# Nanobody mutations against a bacterial NAD-binding domain

The target was a bacterial protein annotated as containing an aspartate/homoserine dehydrogenase NAD-binding domain, and the sequence may represent just one domain.

Target: MTEHNIAIVGLGRVGTVFLQRMLARREEGVNIVRVAQLSKTDGLKMAEEAGLPTGTIDDIVAEGSGVDVIFDLTGSPDVRQQLREKLAAAGNRHTVIAPESIARLMWTLMETGEDLPEVHAAGGY

Starting nanobody: QVQLVESGGGLVQAGDSLRLSCAASGLTSSDYVLGWFRQAPGREREFVASIDSDGDPVYGTDSVKGRFAISRDNAKNTMYLQMNSLKPEDTAVYYCAAFDKDYYDSDLAYWGQGTQVTVSS

This is the structural model for those sequences.
Amino acid sequence: MTEHNIAIVGLGRVGTVFLQRMLARREEGVNIVRVAQLSKTDGLKMAEEAGLPTGTIDDIVAEGSGVDVIFDLTGSPDVRQQLREKLAAAGNRHTVIAPESIARLMWTLMETGEDLPEVHAAGGY
Amino acid sequence: QVQLVESGGGLVQAGDSLRLSCAASGLTSSDYVLGWFRQAPGREREFVASIDSDGDPVYGTDSVKGRFAISRDNAKNTMYLQMNSLKPEDTAVYYCAAFDKDYYDSDLAYWGQGTQVTVSS
């Protein structure tokens, strides 16, 4: 088994599309632990309809090492800094913050229909 | 240009209610989300609640859920925060914000000047 526990911060235009694709691949070992958005976007409604836990970035950080990757799809340097500071304050050296550029790379690879091999775990941990 | 003006803050006793108002003007799009944030001394600014143009709210931490109610009057471009059963830990400066629905945080938001809410025991 390889299950990837992810969280998504930002369910605007980019995050909504990313969430939709991740939900379509849930049975392939993607577990969406929590999503965070501050307004009732289409993406937040989609997460609620799918039964996903919602909340703020504090709620995501509170999940601890139960989250492998946080996708920061907000485009916000301040959110990225807050996530880094909050993870450090929590003593969490496991969870990796993935910026939008990583999500876009994954998007491109998924659109070709070709799955990537598991990359070296040190980059994700 | 864009102006957000808060009112309704003040000093109250624990258990009291307050209603905050935020009058918005100069917004160029009806798709802006209006929201309330608060900041206590020595703490980070935290999200309290938001409401979109359709009147759909999102609330922050579970601690404010059920005690606070956000509403919006689009005809007056005014947003309200009804705060019931106030506790000393609700003491903060409350800020009105207008931000694009695609943002999680308020990096590119318009902000009001803030209104002080003080809740004494």
């Amino acid at each position: 088994m390889t299950e990837h526990n992810i969280a998504i911060v930002g369910l605007g235009r980019v995050g909504t599309v990313f969430l939709q694709r991740m939900l379509a691949r849930r049975e392939e070992g993607v577990n969406i632990v929590r999503v965070a958005q501050l307004s009732k976007t289409d993406g937040l409604k989609m997460a609620e309809e799918a039964g996903l836990p919602t909340g703020t970035i504090d709620d995501i950080v509170a999940e601890g090492s139960g989250v492998d990757v946080i996708f920061d799809l907000t485009g916000s340097p301040d959110v990225r800094q807050q996530l880094r500071e909050k993870l450090a304050a929590a003593g969490n050296r496991h969870t990796v913050i993935a910026p939008e550029s990583i999500a876009r790379l994954m998007w491109t690879l998924m659109e070709t229909g070709e799955d990537l091999p598991e990359v070296h775990a040190a980059g994700g941990y | 240009q864009v102006q957000l003006v808060e009112s309704g803050g003040g000093l109250v006793q624990a258990g009291d209610s307050l209603r905050l108002s935020c009058a918005a003007s100069g917004l160029t799009s009806s798709d802006y989300v209006l929201g309330w944030f608060r900041q206590a001394p020595g703490r980070e600014r935290e999200f309290v609640a938001s409401i979109d143009s359709d009147g759909d709210p999102v609330y922050g931490t579970d601690s404010v859920k059920g005690r606070f109610a956000i509403s919006r009057d689009n005809a007056k471009n005014t947003m309200y925060l009804q705060m019931n059963s106030l506790k000393p830990e609700d003491t903060a400066v409350y800020y009105c914000a207008a931000f694009d629905k695609d943002y999680y945080d308020s990096d590119l938001a318009y902000w009001g000047q803030g209104t002080q809410v003080t809740v004494s025991s």

The site comprised the target's Q37–T41 loop, loop residues G12, T74 and S76, and nearby strands and helices, including charged R13, D78 and K86. Numbering is sequential along each chain rather than by an antibody scheme.

All structures and changes in binding came from computation, not experiment. Each mutant was built on and compared with the baseline, the best design up to that point.

## 1. S30K

S30K was computed to be roughly neutral. Neither serine nor lysine at this CDR1 position made lasting contact with the target, so the starting design remained the baseline.

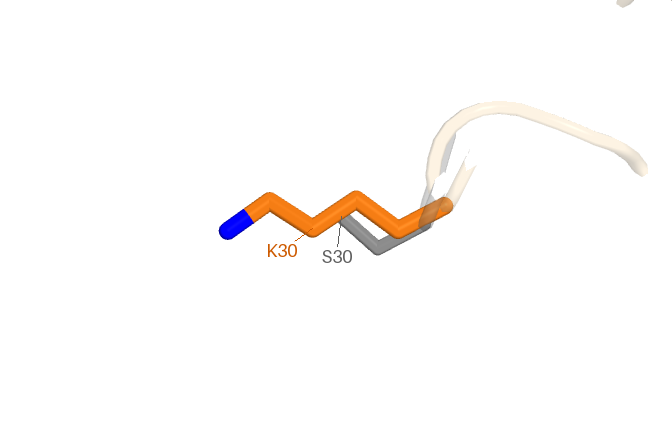
S30K, with the old side chain gray and the new one orange; target residues, blue in these close-ups, are too distant to appear. These views use one predicted model apiece and draw its polar contacts as dashes; some don't hold up in repeat predictions, and the text doesn't count them.

## 2. F99L/D102N/D107L

This CDR3 combination was computed to be unfavorable and was dropped. Leucine at 99 lost phenylalanine's contact with target L38, and N102 gave up the salt bridge and hydrogen bond to target R13. L107 lay against target D78 but could not hydrogen-bond to target S76. No single loss could be blamed.

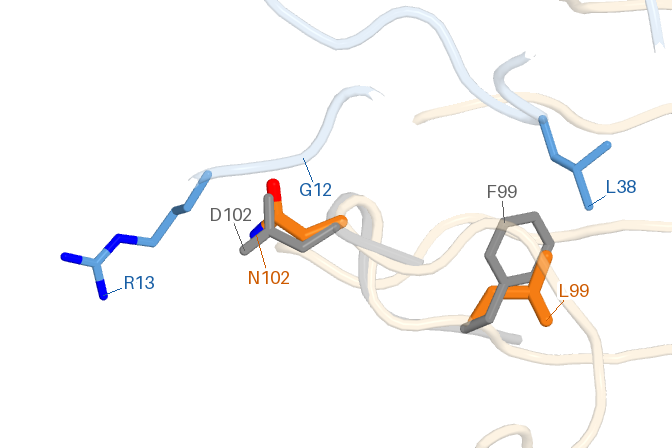
D102N and F99L with target G12, R13 and L38.

## 3. V58S/D102Y

The pair was computed to be strongly unfavorable, and no reliable complex emerged. V58 in CDR2 had rested against target L38, S39 and K40, while D102 had paired with target R13. Shrinking the first or adding a bulky ring at the second might have been responsible.

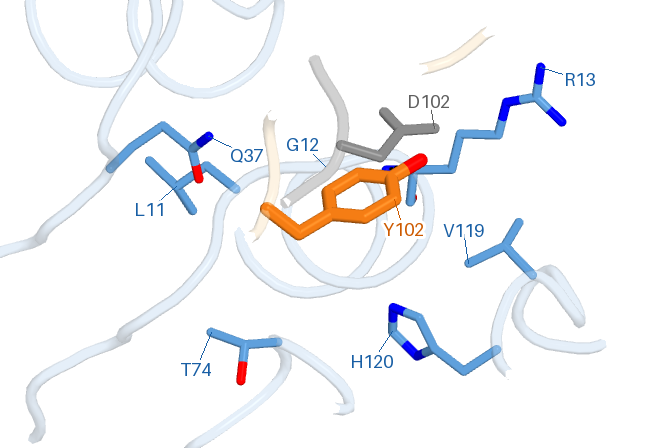
D102Y among target residues including G12, R13 and H120.

## 4. K101R/Y104A/D105N

These CDR3 mutations were computed to be highly unfavorable. Y104 had filled a largely hydrophobic pocket lined by target V9, A36, L38, I57, T74 and V79, whereas alanine reached only T74. R101 lost the backbone hydrogen bond to target Q37, and N105 lost contact with target V79. Emptying the pocket was a likely cause, though it was not tested alone.

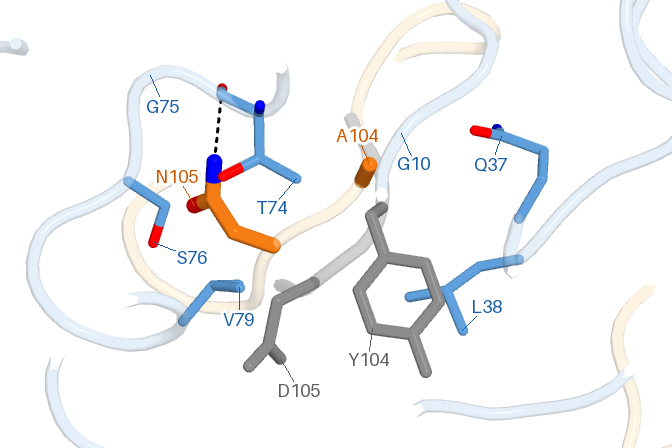
Y104A and D105N near target L38, T74 and V79.

## 5. S50F/D52L

For this CDR2 pair, the computed effect was very unfavorable, with no dependable binding pose. S50 had hydrogen-bonded to the backbone of target L38, which phenylalanine's side chain cannot do. D52 had only grazed target K40.

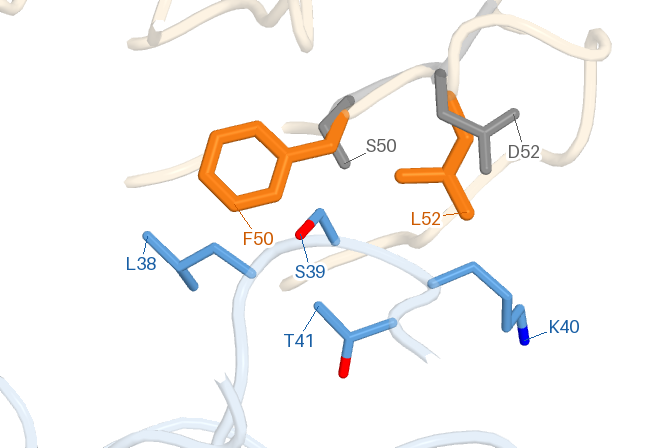
S50F and D52L, laid onto the baseline pose, beside target L38, S39 and K40.

## 6. S50R

S50R alone was computed to be strongly unfavorable, and the nanobody could not be placed reliably. Arginine can donate hydrogen bonds but is much longer than serine. Together with the phenylalanine mutant, this suggested little room beside the backbone of target L38.

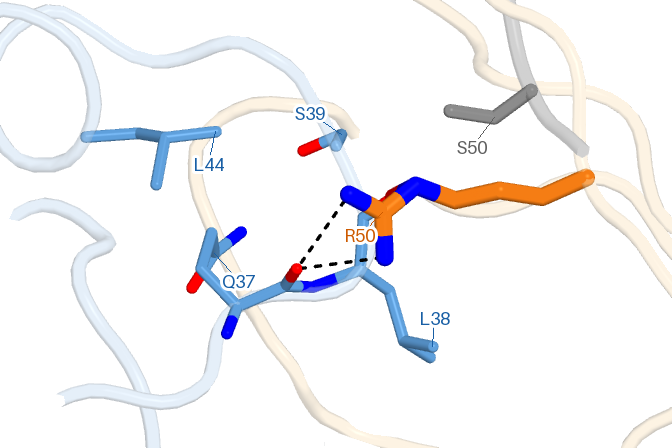
S50R with target Q37, L38, S39 and L44.

## 7. D105P/D107R

This CDR3 pair was computed to be favorable and became the baseline. D107 had hydrogen-bonded to target S76 but sat near the like charge of target D78. R107 instead formed a salt bridge and a backbone hydrogen bond with D78. Position 105 moved from target V79 to L38. Relief of repulsion and proline's stiffening of the loop could each have helped.

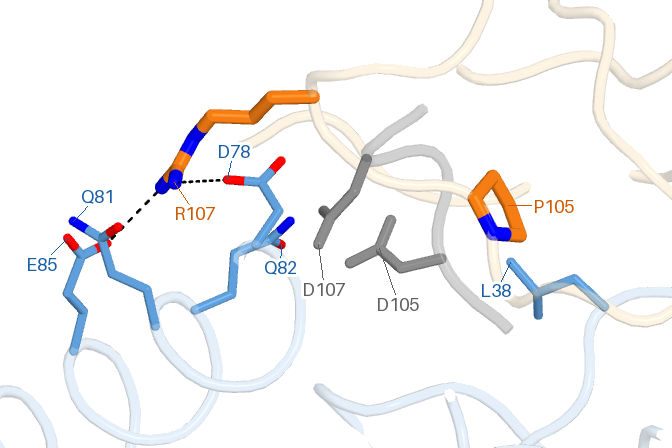
D107R and D105P near target L38 and D78, with the old binder laid onto the new pose.

## 8. S106N

The computed effect of S106N was negligible. Asparagine kept this CDR3 position against target D78 and added a hydrogen bond to target S76, perhaps merely replacing one to water. Serine was retained.

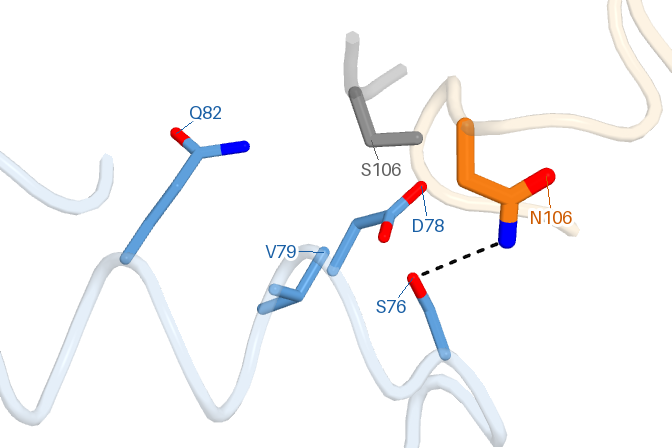
S106N with target S76, D78, V79 and Q82.

## 9. Y104I

Y104I was computed to be unfavorable, so tyrosine stayed. Isoleucine still touched target L38, T74 and V79 but no longer reached V9, A36, Q37 or I57. Hydrophobicity alone seemed insufficient without the ring's reach into the pocket.

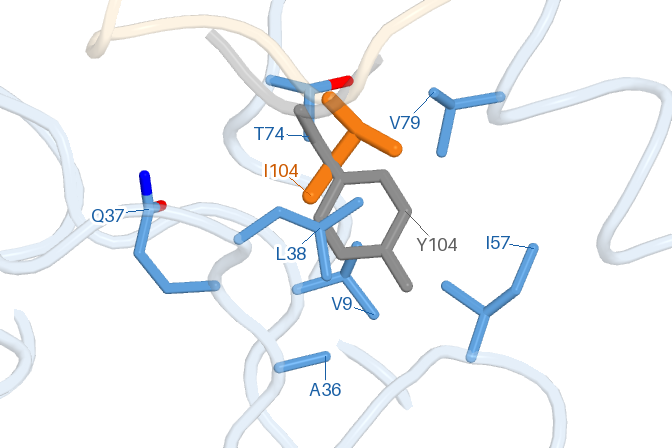
Y104I among target V9, A36, L38, I57, T74 and V79.

## 10. V58I

V58I made little computed difference and was not kept. Isoleucine met the same target residues as valine, L38, S39, K40 and L44, so its extra carbon apparently found nothing new to cover.

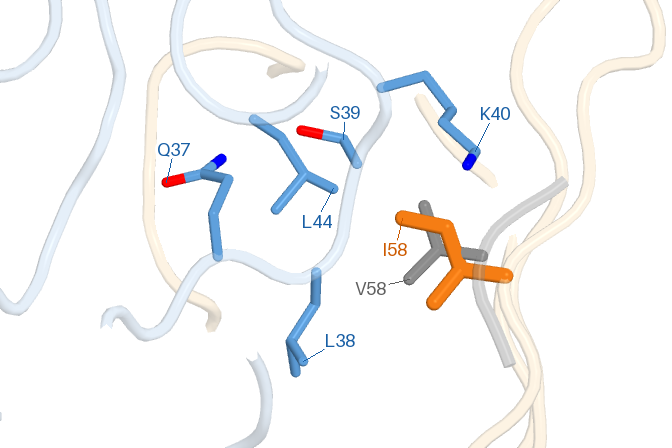
V58I beside target L38, S39, K40 and L44.

## 11. V58L/F99A/Y104R

This triple mutant was computed to be severely unfavorable and yielded no trustworthy pose. It reshaped one side chain facing target L38, trimmed another and put a charge where Y104 had filled the pocket. That charge was a plausible but unproven cause.

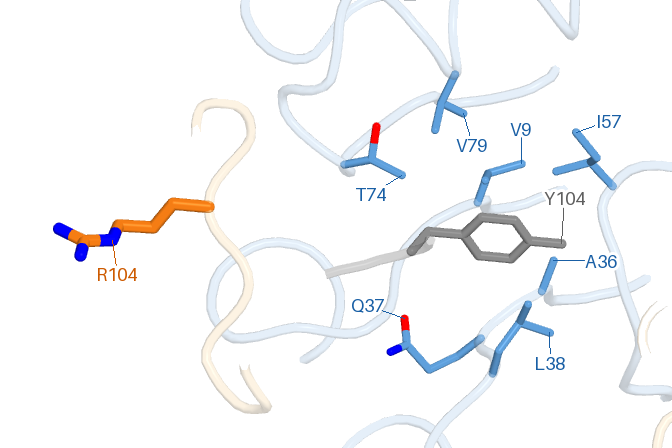
Y104R, laid onto the baseline pose, amid target V9, L38, I57 and V79.

## 12. K101P/R107S/L108P

Together, these CDR3 mutations were computed to be about neutral, leaving the baseline in place. P101 kept the backbone hydrogen bond to target Q37 but lost that to S39. S107 traded the salt bridge with target D78 for a hydrogen bond to target S76, and position 108 stayed clear of the interface. The salt bridge thus seemed dispensable in this combination.

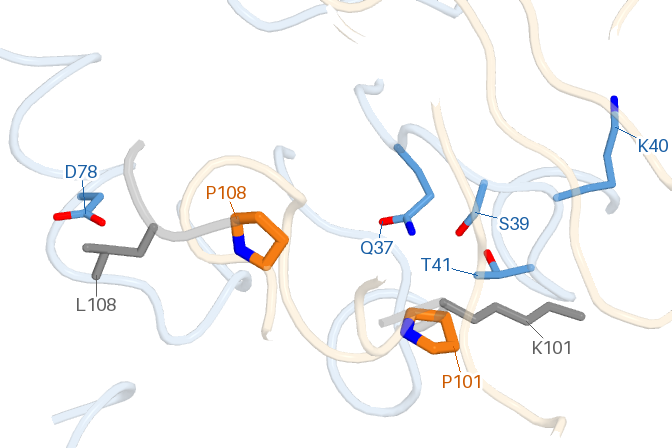
K101P and L108P with target Q37, S39, T41 and D78.

## 13. V33K

V33K was computed to be strongly unfavorable, leaving the binding pose uncertain. This CDR1 valine had sat against target S39. A long, charged lysine probably fitted poorly there, close to target K40.

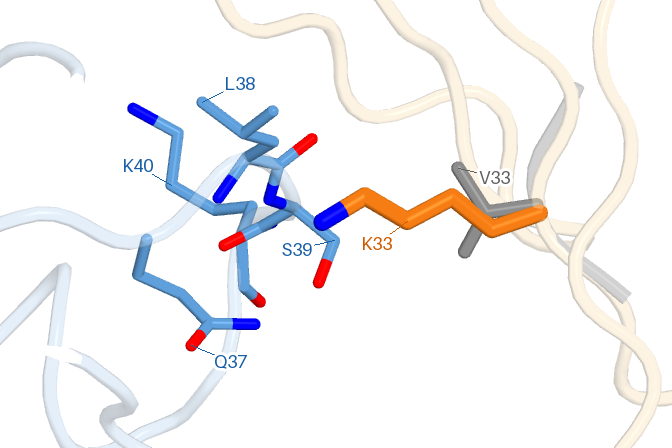
V33K, laid onto the baseline pose, next to target L38, S39 and K40.

## 14. K101S/D102W/S106K

The computed outcome of these three mutations was highly unfavorable. S101 preserved both backbone hydrogen bonds, but W102 lost the salt bridge to target R13 and K106 only brushed target D78 and Q82. Y104 also lost touch with target V9, A36 and Q37, suggesting that the altered loop seated it less deeply.

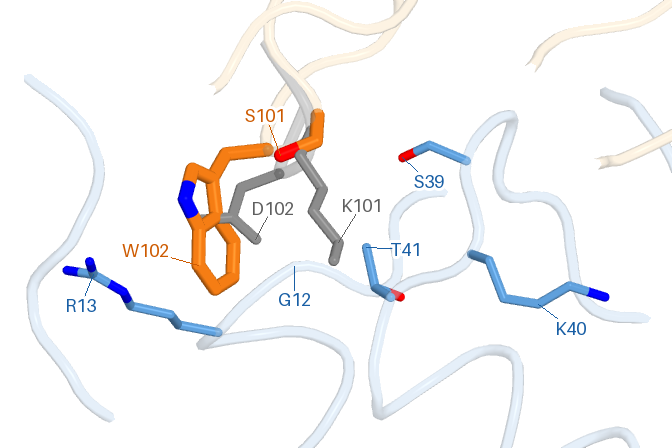
K101S and D102W near target G12, R13, S39 and T41.

## 15. K101E

K101E was computed to be favorable and was carried forward. Glutamate kept the backbone hydrogen bond to target Q37 and the contact with T41, but lost the bond to S39. The binder's D102 gained contacts with target V119 and H120, and its Y103 with target G75. A negative charge might suit the vicinity of target K40, but E101 formed no salt bridge, so the cause remained unclear.

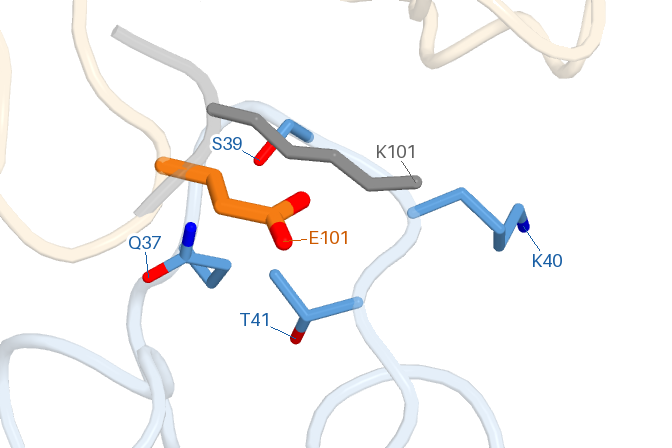
K101E with target Q37, S39, K40 and T41.

## 16. V58Y/Y103Q/P105Y

This mutant was computed to be very unfavorable and was discarded. Y58 touched the same target residues as valine. However, Q103 lost contact with target G75 and H120, Y105 left target L38, and the binder's Y104 lost a backbone hydrogen bond to target S76. A loosened CDR3 was one possible explanation.

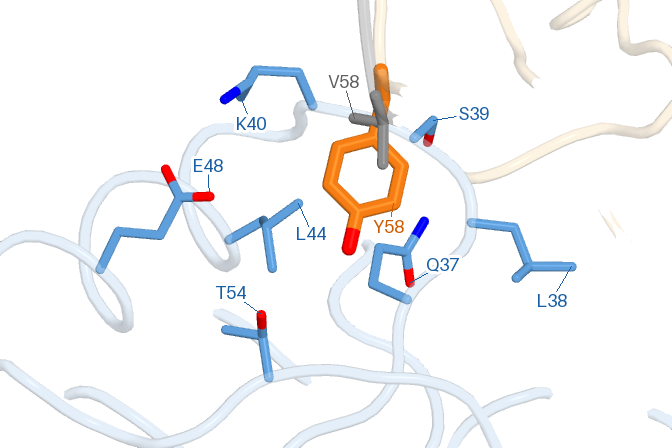
V58Y among target residues including L38, K40 and L44.

## 17. F99W/D102N/Y103D

These mutations were computed to be favorable and gave the new baseline. W99 kept an aromatic ring against target L38. N102 lay against target G12 and R13 without the salt bridge, while D103 exchanged contacts with target G75 and H120 for a backbone hydrogen bond to Q37. The binder's E101 also regained its bond to target S39. A closer fit along that loop may have outweighed the losses. D102N had also appeared in unfavorable mutant 2, so its own effect was unresolved.

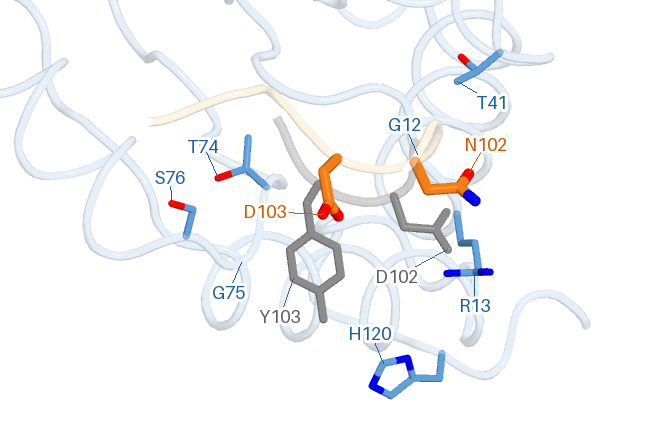
D102N and Y103D near target G12, R13, G75 and H120.

## What the predictions favored

The best design carried F99W/K101E/D102N/Y103D/D105P/D107R. It had a confidently modelled interface and was predicted to bind far better than the starting nanobody.

Final nanobody: QVQLVESGGGLVQAGDSLRLSCAASGLTSSDYVLGWFRQAPGREREFVASIDSDGDPVYGTDSVKGRFAISRDNAKNTMYLQMNSLKPEDTAVYYCAAWDENDYPSRLAYWGQGTQVTVSS

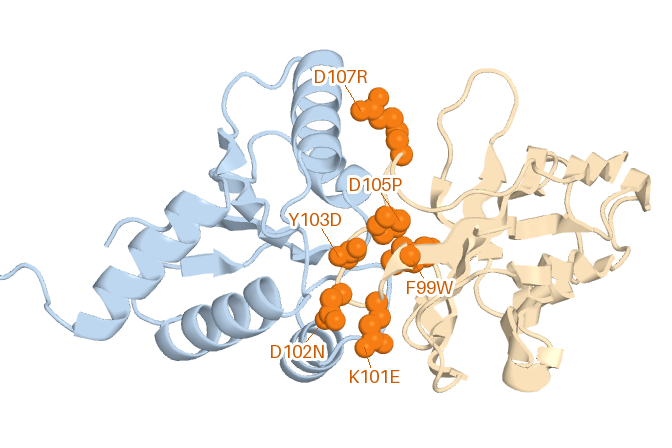
The final complex, with the target pale blue, the binder pale orange and the mutated side chains as orange spheres.

The predictions favored a binder that surrounded target L38 with nonpolar side chains: framework F37 and F47, valine or isoleucine at 58, an aromatic at 99 and P105. Y104 filled the adjoining pocket, while compact V33 and S50 fitted against the target's Q37–T41 loop.

Positions 101 and 103 bound that loop through their backbones, with glutamate preferred to lysine at 101. Aspartate or asparagine at 102 suited target R13, and arginine or serine at 107 avoided a like charge beside target D78. Framework E44 kept a salt bridge to target K86.

The clearest things to avoid were long, charged side chains at 33 or 50 and a smaller one at 104. Aromatics at 102 also fared poorly, though only in combination with other mutations.